The target is a response regulator receiver protein from Novosphingobium, possibly a single domain of it.

Target sequence: MERTTPTVLVIDDVAEIVEELLTLLSLREISATGAHSLDGAIGALENAPQIRVIACDVRLGKESGFDICDRIRTHPRLKARNFAYIFISGDPMRLNQASHLPKHSILTKPVEPRALIELLREKLDAMRTIG

Starting minibinder: QRLRRFRSDEELRAFYRRRLERYYARIQKIKDEEARRRLLALWEELRRILERGEIRIAYEDDESDRRYFDFMDRFFYLRYSIREVYRREEEQ

The two are predicted to dock like this:
Amino acid sequence: MERTTPTVLVIDDVAEIVEELLTLLSLREISATGAHSLDGAIGALENAPQIRVIACDVRLGKESGFDICDRIRTHPRLKARNFAYIFISGDPMRLNQASHLPKHSILTKPVEPRALIELLREKLDAMRTIG
Amino acid sequence: QRLRRFRSDEELRAFYRRRLERYYARIQKIKDEEARRRLLALWEELRRILERGEIRIAYEDDESDRRYFDFMDRFFYLRYSIREVYRREEEQ
Repeated sequence: MERTTPTVLVIDDVAEIVEELLTLLSLREISATGAHSLDGAIGALENAPQIRVIACDVRLGKESGFDICDRIRTHPRLKARNFAYIFISGDPMRLNQASHLPKHSILTKPVEPRALIELLREKLDAMRTIG
Repeated sequence: QRLRRFRSDEELRAFYRRRLERYYARIQKIKDEEARRRLLALWEELRRILERGEIRIAYEDDESDRRYFDFMDRFFYLRYSIREVYRREEEQ
């Protein structure tokens, strides 16, 4: 087993969901790490420079997952990095909050494992082509 | 840096078995009797799949891959349904 750096960050305030998603991704050869909050996500991004795709639950306890975009835009080091965004949503009204966000995709809950994997691979491939 | 969690099929099954045990306890706390009954039935289906040894790490053929994704579809449905019911019961 070789050391691999994550290319995907999974964010959900429920630690068990993060663990379950990371297990799925590991079994499908997608290198990922997790975070449970916006602060934790920023830390993970700082520590893993090869992350290109962020999959984030829209509801993170009292916080909005959409706020990750503003946190990155205003961060002194992360603002220079480009990310693809997938927001995981159970509420169709989330589109009202997305009007100012960078380009992103939406997955509805419950998460369908094949759909998540296909979308992550599509985003990762697109980032490799551009970079 | 390394995200490999499992060295054997049984270790993977044990991971899901432990998670399902936690979900059982959570399902029992649901006040909505219809939701509780429905989710418990799904829980028992998932438990039987694990007990039969049908879930494997290595997917060397289409049938094994299909079984894993079929399990995970139901697993995530259960996982998110429990969270949704809990949220609804907390709100009102």

Structures and binding changes alike come from computed predictions of each variant's interface, not from measurements.

Round 1 makes the binder mutation F69→Y, which is predicted to bind worse than the starting design. F69, on helix 3, lies against target R28, P113, R114 and I117. The tyrosine instead rests on target L27 and hydrogen bonds to its backbone, and the binder shifts, lifting its F6 and F15 off target T23. The new bond appears not to repay the lost packing, so the start remains the running best.

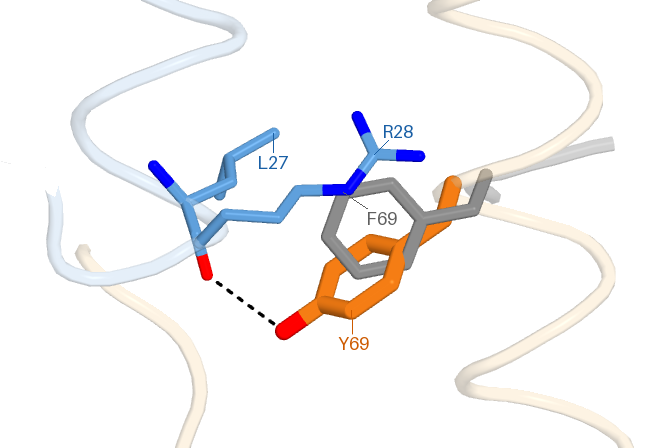
F69→Y near target L27 and R28, with the old binder laid onto the new pose, the old side chain gray, the new one orange and target residues blue. Throughout, dashed lines are the polar contacts of just the one model drawn; the description keeps to bonds found in a majority of the models.

Round 2 combines L3→E, R7→A, R19→Y and R26→G, and predicted binding is far worse. On binder helix 1, R19 forms salt bridges with target E19 and E20, and R26 with target E16. Neither replacement keeps a steady contact, while loop positions 3 and 7 had little to lose. Stripping both positive charges from this acidic patch may contribute, though no mutation is tested alone.

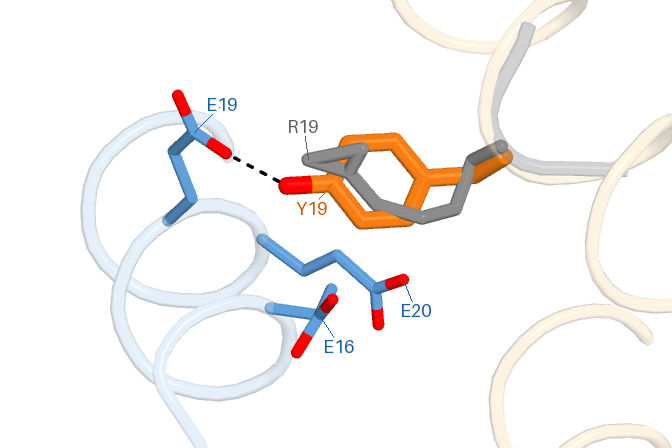
R19→Y with target E16, E19 and E20.

In round 3, F6→L is predicted to bind worse. The phenylalanine, in the binder's N-terminal loop, covers target T23, whereas leucine finds no lasting partner. Binder F76 also loses target L24. The smaller side chain probably lacks the reach of the ring.

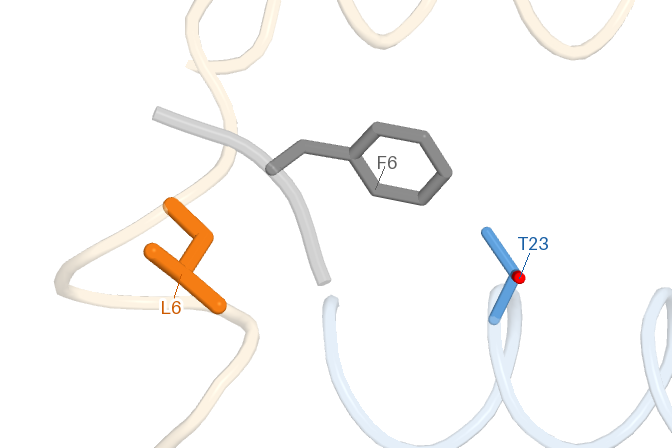
F6→L with target T23.

Round 4 brings Q1→E, Y59→F, R79→Q and R83→F, and the variant is expected to bind far worse. On binder helix 3, R79 pairs with target E16 and E20, and R83 with target D12, D13 and D57. Neutral replacements cannot form these salt bridges, though Q79 still touches target E20 and F83 lies on target V14, E16 and I17. In the binder's loops, F59 loses target R28 and E1 loses a faint contact. The pose moves, and the cost cannot be assigned to one mutation.

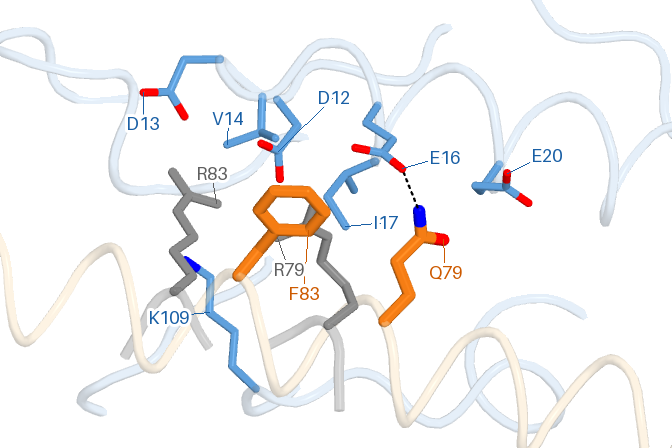
R83→F and R79→Q with target D12, D13, V14, E16, I17, E20 and K109.

With L3→M, R7→P, F69→R and F76→M, round 5 is predicted to bind far worse. Binder R69 gives up target P113, R114 and I117 and puts its positive charge beside target R28, a likely source of repulsion. Binder M76 retains target E20, L21 and L24 but trades P113 for I17. Neither new loop residue engages the target, and as the binder shifts, its F6 and F15 leave target T23.

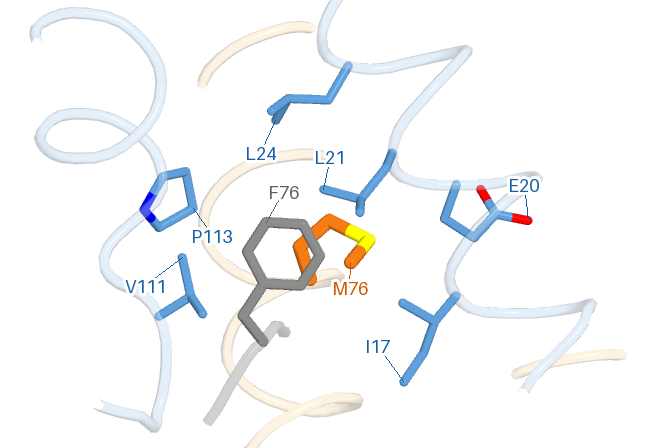
F76→M with target I17, E20, L21, L24, V111 and P113.

Round 6 tries R4→S, F15→R, R26→V and F69→V, and predicted binding is about the same. Binder position 4 has no steady partner either way. R15 only grazes target E19 where F15 covered target E19 and T23, V26 drops the salt bridge to target E16, and V69 reaches only target L27. In the shifted pose, binder Y16 gains a hydrogen bond to target E20, and binder R19 and Y23 form new polar links to target E16. These may offset the losses, but the running best is still the start.

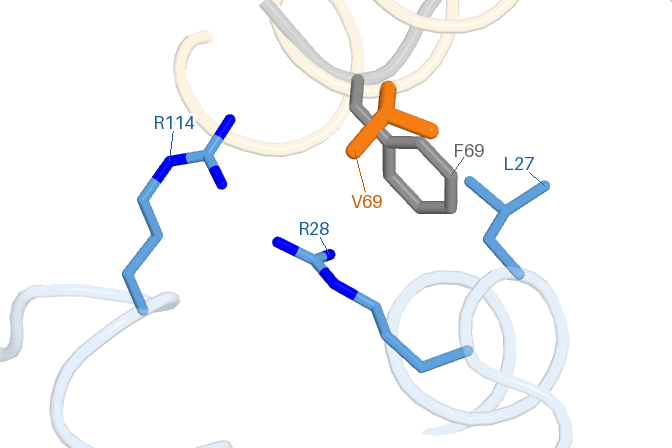
F69→V near target L27, R28 and R114, with the old binder laid onto the new pose.

Round 7, with F15→Y, Y68→I, F75→R and R83→N, is modelled as binding far worse. Binder Y15 loses target E19 and T23, and I68 loses the surface that the larger tyrosine covered on target L24, L27 and R28. Binder N83 gives up the salt bridges to the target's aspartates. R75 gains one with target E20, but this seems a poor return for so much lost contact, and the pose slips.

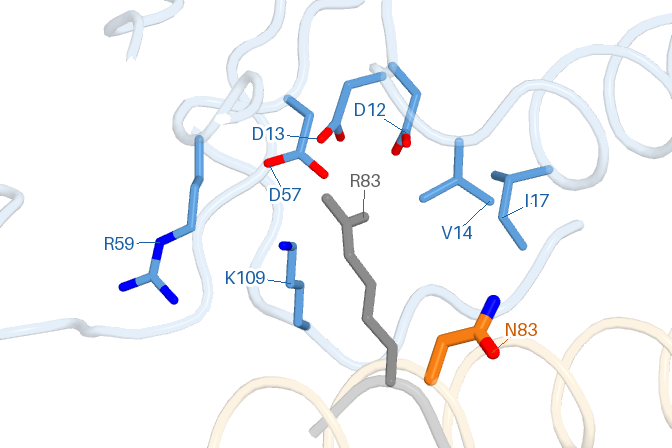
R83→N with target D12, D13, V14, I17, D57, R59 and K109.

Round 8 introduces F15→H, R19→Y, R22→N and R79→K, and the prediction is for far worse binding. Binder K79 preserves the salt bridges to target E16 and E20, as a like-for-like charge can. Helix 1, however, largely lets go: H15 loses target E19 and T23, N22 loses target E16, and Y19 merely brushes that glutamate. Unchanged binder Y23 and R26 also lose their polar links, suggesting that the helix suffers as a whole.

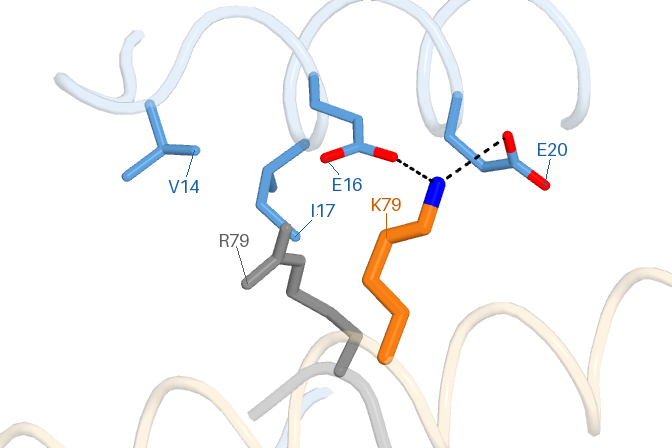
R79→K with target V14, E16, I17 and E20.

Round 9 tests R19→K alone, and predicted binding hardly changes. Binder K19 keeps the salt bridges to target E19 and E20, though it no longer rests on E16. Elsewhere, binder Y68 loses target R28 and binder F76 loses target L24. Arginine's particular shape seems dispensable here, but lysine is not carried forward.

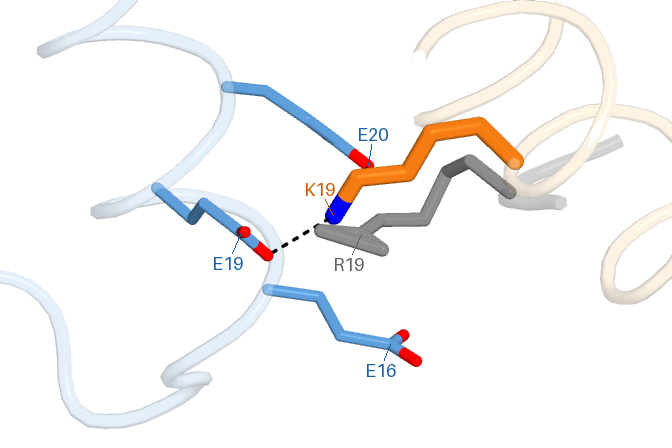
R19→K with target E16, E19 and E20.

In round 10, R26→K, D65→R, F76→I and R83→Y are together predicted to bind far worse. Binder D65, on helix 3, pairs with target R28 and R114, and reversing its charge leaves it without a partner. Binder I76 holds only target L24, where the ring also reached E20, L21 and P113. K26 loses target E16 despite keeping its charge, and Y83 exchanges the aspartate salt bridges for packing on target E16 and I17. Any of these could contribute to the shifted, poorer fit.

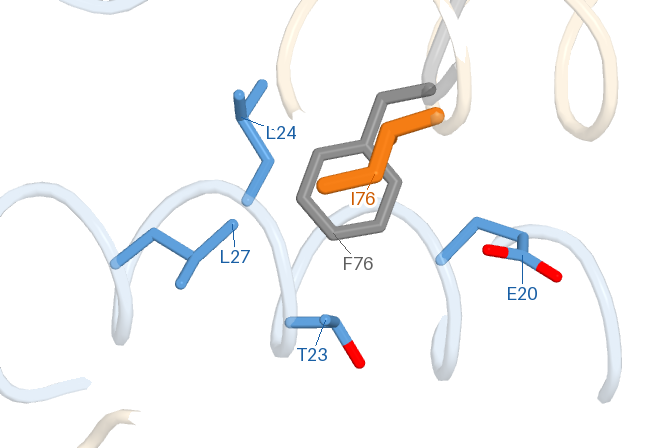
F76→I near target E20, T23, L24 and L27, with the old binder laid onto the new pose.

Round 11 makes R19→Q, which is predicted to bind better and becomes the running best. Binder Q19 replaces the salt bridges to target E19 and E20 with a hydrogen bond to E20, against which it still packs. Binder R5 settles onto target L22 and S26, and binder Y23 onto target E20, although binder R22 and R79 lose their bridges to target E16. Position 19 evidently needs no charge even among glutamates, and a shorter hydrogen bond donor may let its neighbours sit closer.

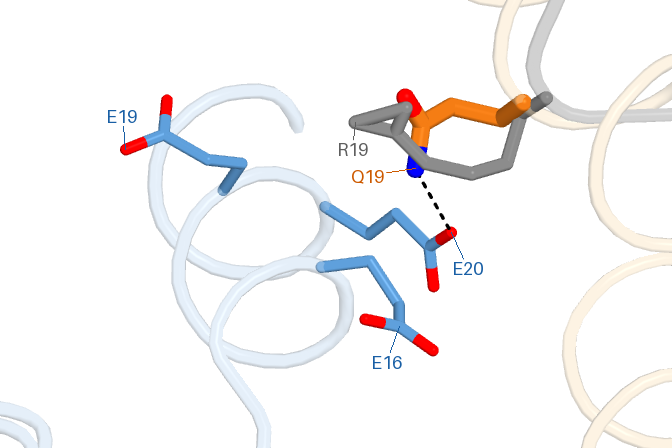
R19→Q with target E16, E19 and E20.

Round 12 adds L3→V to the Q19 design, and predicted binding becomes far worse. In this background, binder L3 rests on target T4, while valine only skims target L22 and S26. The pose shifts, breaking the hydrogen bond from binder Q19 to target E20 and pulling binder R5 off target L22 and binder L12 off target L27. The small local change does not readily explain so large an effect.

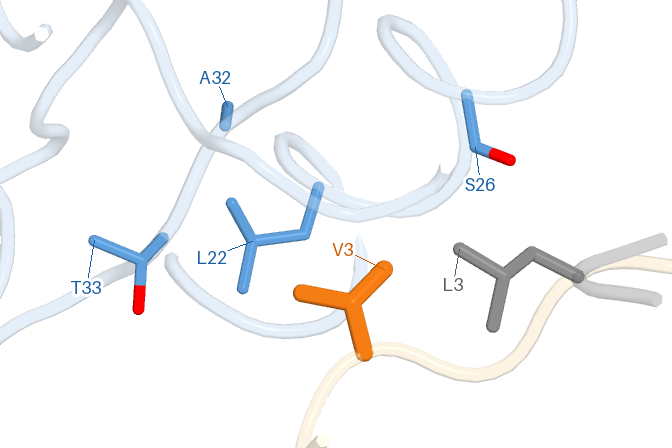
L3→V near target L22, S26, A32 and T33, with the old binder laid onto the new pose.

Round 13 combines R5→K, F6→Y, Y23→F and D65→L, for a variant expected to bind worse than the running best. The binder takes a different pose, in which none of these positions holds the target. Lost are the contacts of binder R5 with target E19, L22, T23 and S26, and of binder F6 with target T23. F23 lacks the hydroxyl that bonded to target E20, and L65 lacks the charge that paired with target R28 and R114. With the whole binder displaced, cause and consequence are hard to separate.

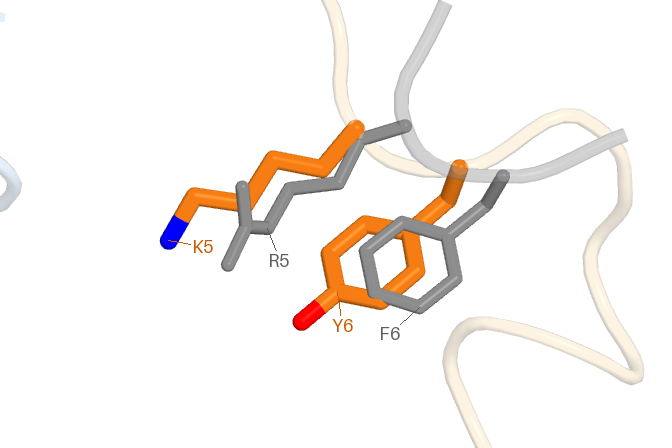
R5→K and F6→Y, with the old binder laid onto the new pose and no target residue near enough to draw.

Round 14 makes F69→Y on the Q19 design, and it is predicted to bind far worse. As in round 1, the ring leaves target R28, P113 and R114 for L27. Binder D73 forms a salt bridge with target R28, also as in round 1, while binder R5 and F6 lose packing on target L22, S26 and T23. In these surroundings, tyrosine seems to favor a shifted arrangement that loosens the binder's N-terminal loop.

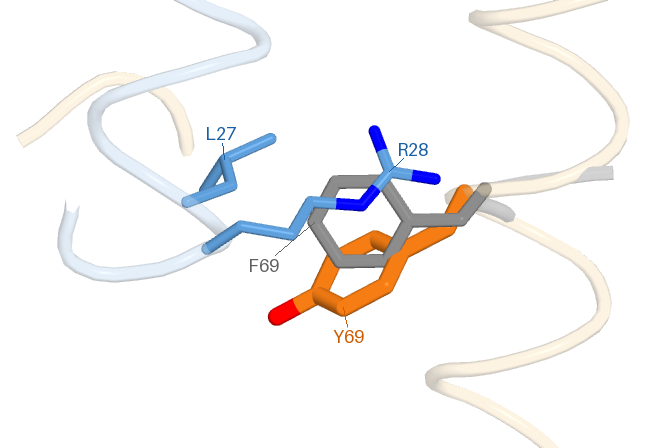
F69→Y near target L27 and R28, with the old binder laid onto the new pose.

For round 15, with D65→F, F69→Y, F76→W and Y80→H, predicted binding is far worse. Binder helix 3 lands in a different place. F65, unable to pair with target R28 and R114, takes over target L21, L24 and P113, formerly covered by binder F76. Y69 moves to target I17, L21 and V111, W76 to target V14 and E16, and H80 from target K109 and P110 to R59. Every new side chain finds a partner, so making contacts does not by itself ensure a favorable prediction.

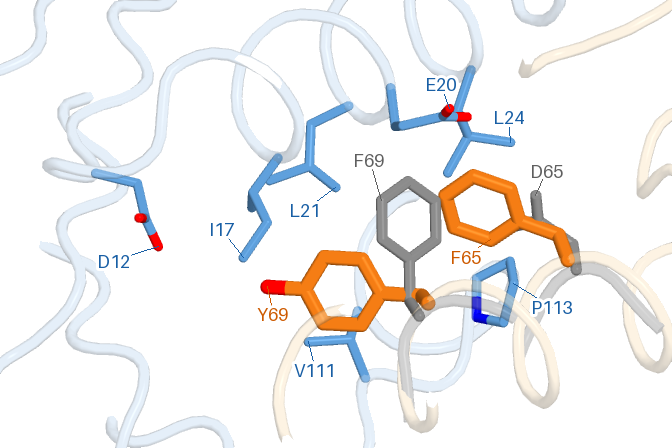
F69→Y and D65→F near target D12, I17, E20, L21, L24, V111 and P113, with the old binder laid onto the new pose.

Round 16 brings Q1→S, Q19→H, F69→Y and D73→S; this variant is predicted to bind better, and all its mutations enter the running best. Here binder Y69 stays on target R28, P113 and R114, adds I117 and hydrogen bonds to R28. One helical turn away, binder S73 packs on target P113 and hydrogen bonds to target E112, which the like-charged aspartate would tend to repel. Removing that aspartate, which paired with target R28 in rounds 1 and 14, may let the tyrosine stay in place, though no variant isolates this. Binder H19 keeps the hydrogen bond to target E20 and extends to E16, which binder R22 and Y23 now engage too. Binder S1 only brushes target T4.

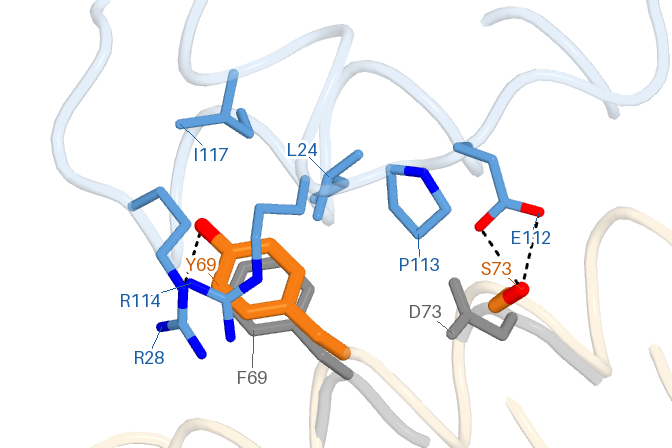
F69→Y and D73→S with target L24, R28, E112, P113, R114 and I117.

Round 17 tries R5→K, H19→Q, Y23→M and R83→A, and predicted binding stays about level, so none is kept. Binder M23 loses target E16 and E20, and A83 loses target I17, the only partner R83 still had. K5 trades target E19, L22 and S26 for a hydrogen bond to target T23. Binder Q19 hydrogen bonds to target E19 and E20, and binder R22 gains a salt bridge to target E19, which may compensate.

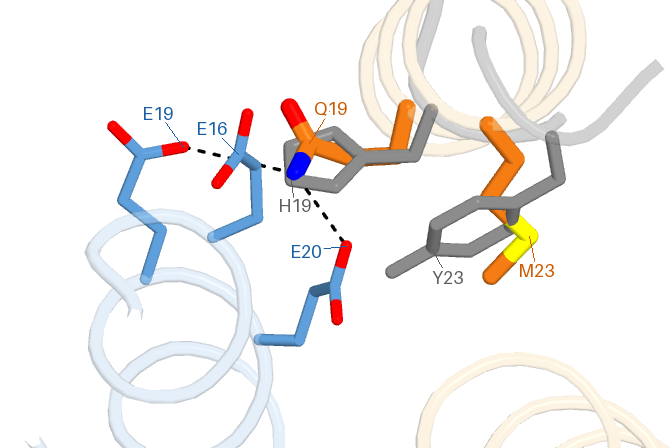
H19→Q and Y23→M with target E16, E19 and E20.

The best design overall comes from round 16. It differs from the start by Q1→S, R19→H, F69→Y and D73→S, has a confidently modelled interface and is predicted to bind far better.

Final sequence: SRLRRFRSDEELRAFYRRHLERYYARIQKIKDEEARRRLLALWEELRRILERGEIRIAYEDDESDRRYYDFMSRFFYLRYSIREVYRREEEQ

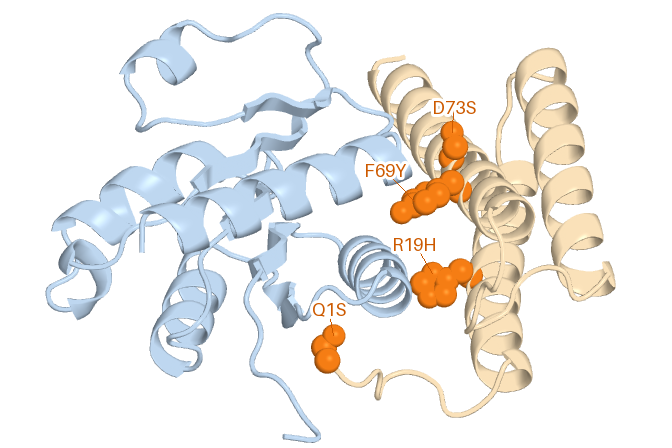
The whole final complex, with the target pale blue, the binder pale orange and side chains that differ from the start as orange spheres.

Against this target, the predictions favor a binder that spans an acidic patch, a hydrophobic strip and a pair of arginines. At target E16, E19 and E20, they favor a compact hydrogen bond donor, glutamine or histidine, at binder position 19, supported by positive charges such as binder R22, R26 and R79. Binder R5, Y23 and R83 look more negotiable.

On the hydrophobic strip, the favored design places binder F76 over target L21, L24, V111 and P113, binder Y68 over target L24 and L27, and binder Y80 on target K109 and P110. Binder F6 and F15 cover target T23. By the arginines, it keeps acidic binder D65 facing target R28 and R114, with Y69 packed against them and small, neutral S73 beside target E112.

The predictions disfavor shortening binder F6 or L3 and adding Y69 on its own. Variants that lose the charge of binder D65, replace its Y68 or F76, or put tyrosine at position 19 also fare poorly, although those mutations appear only in combination with others.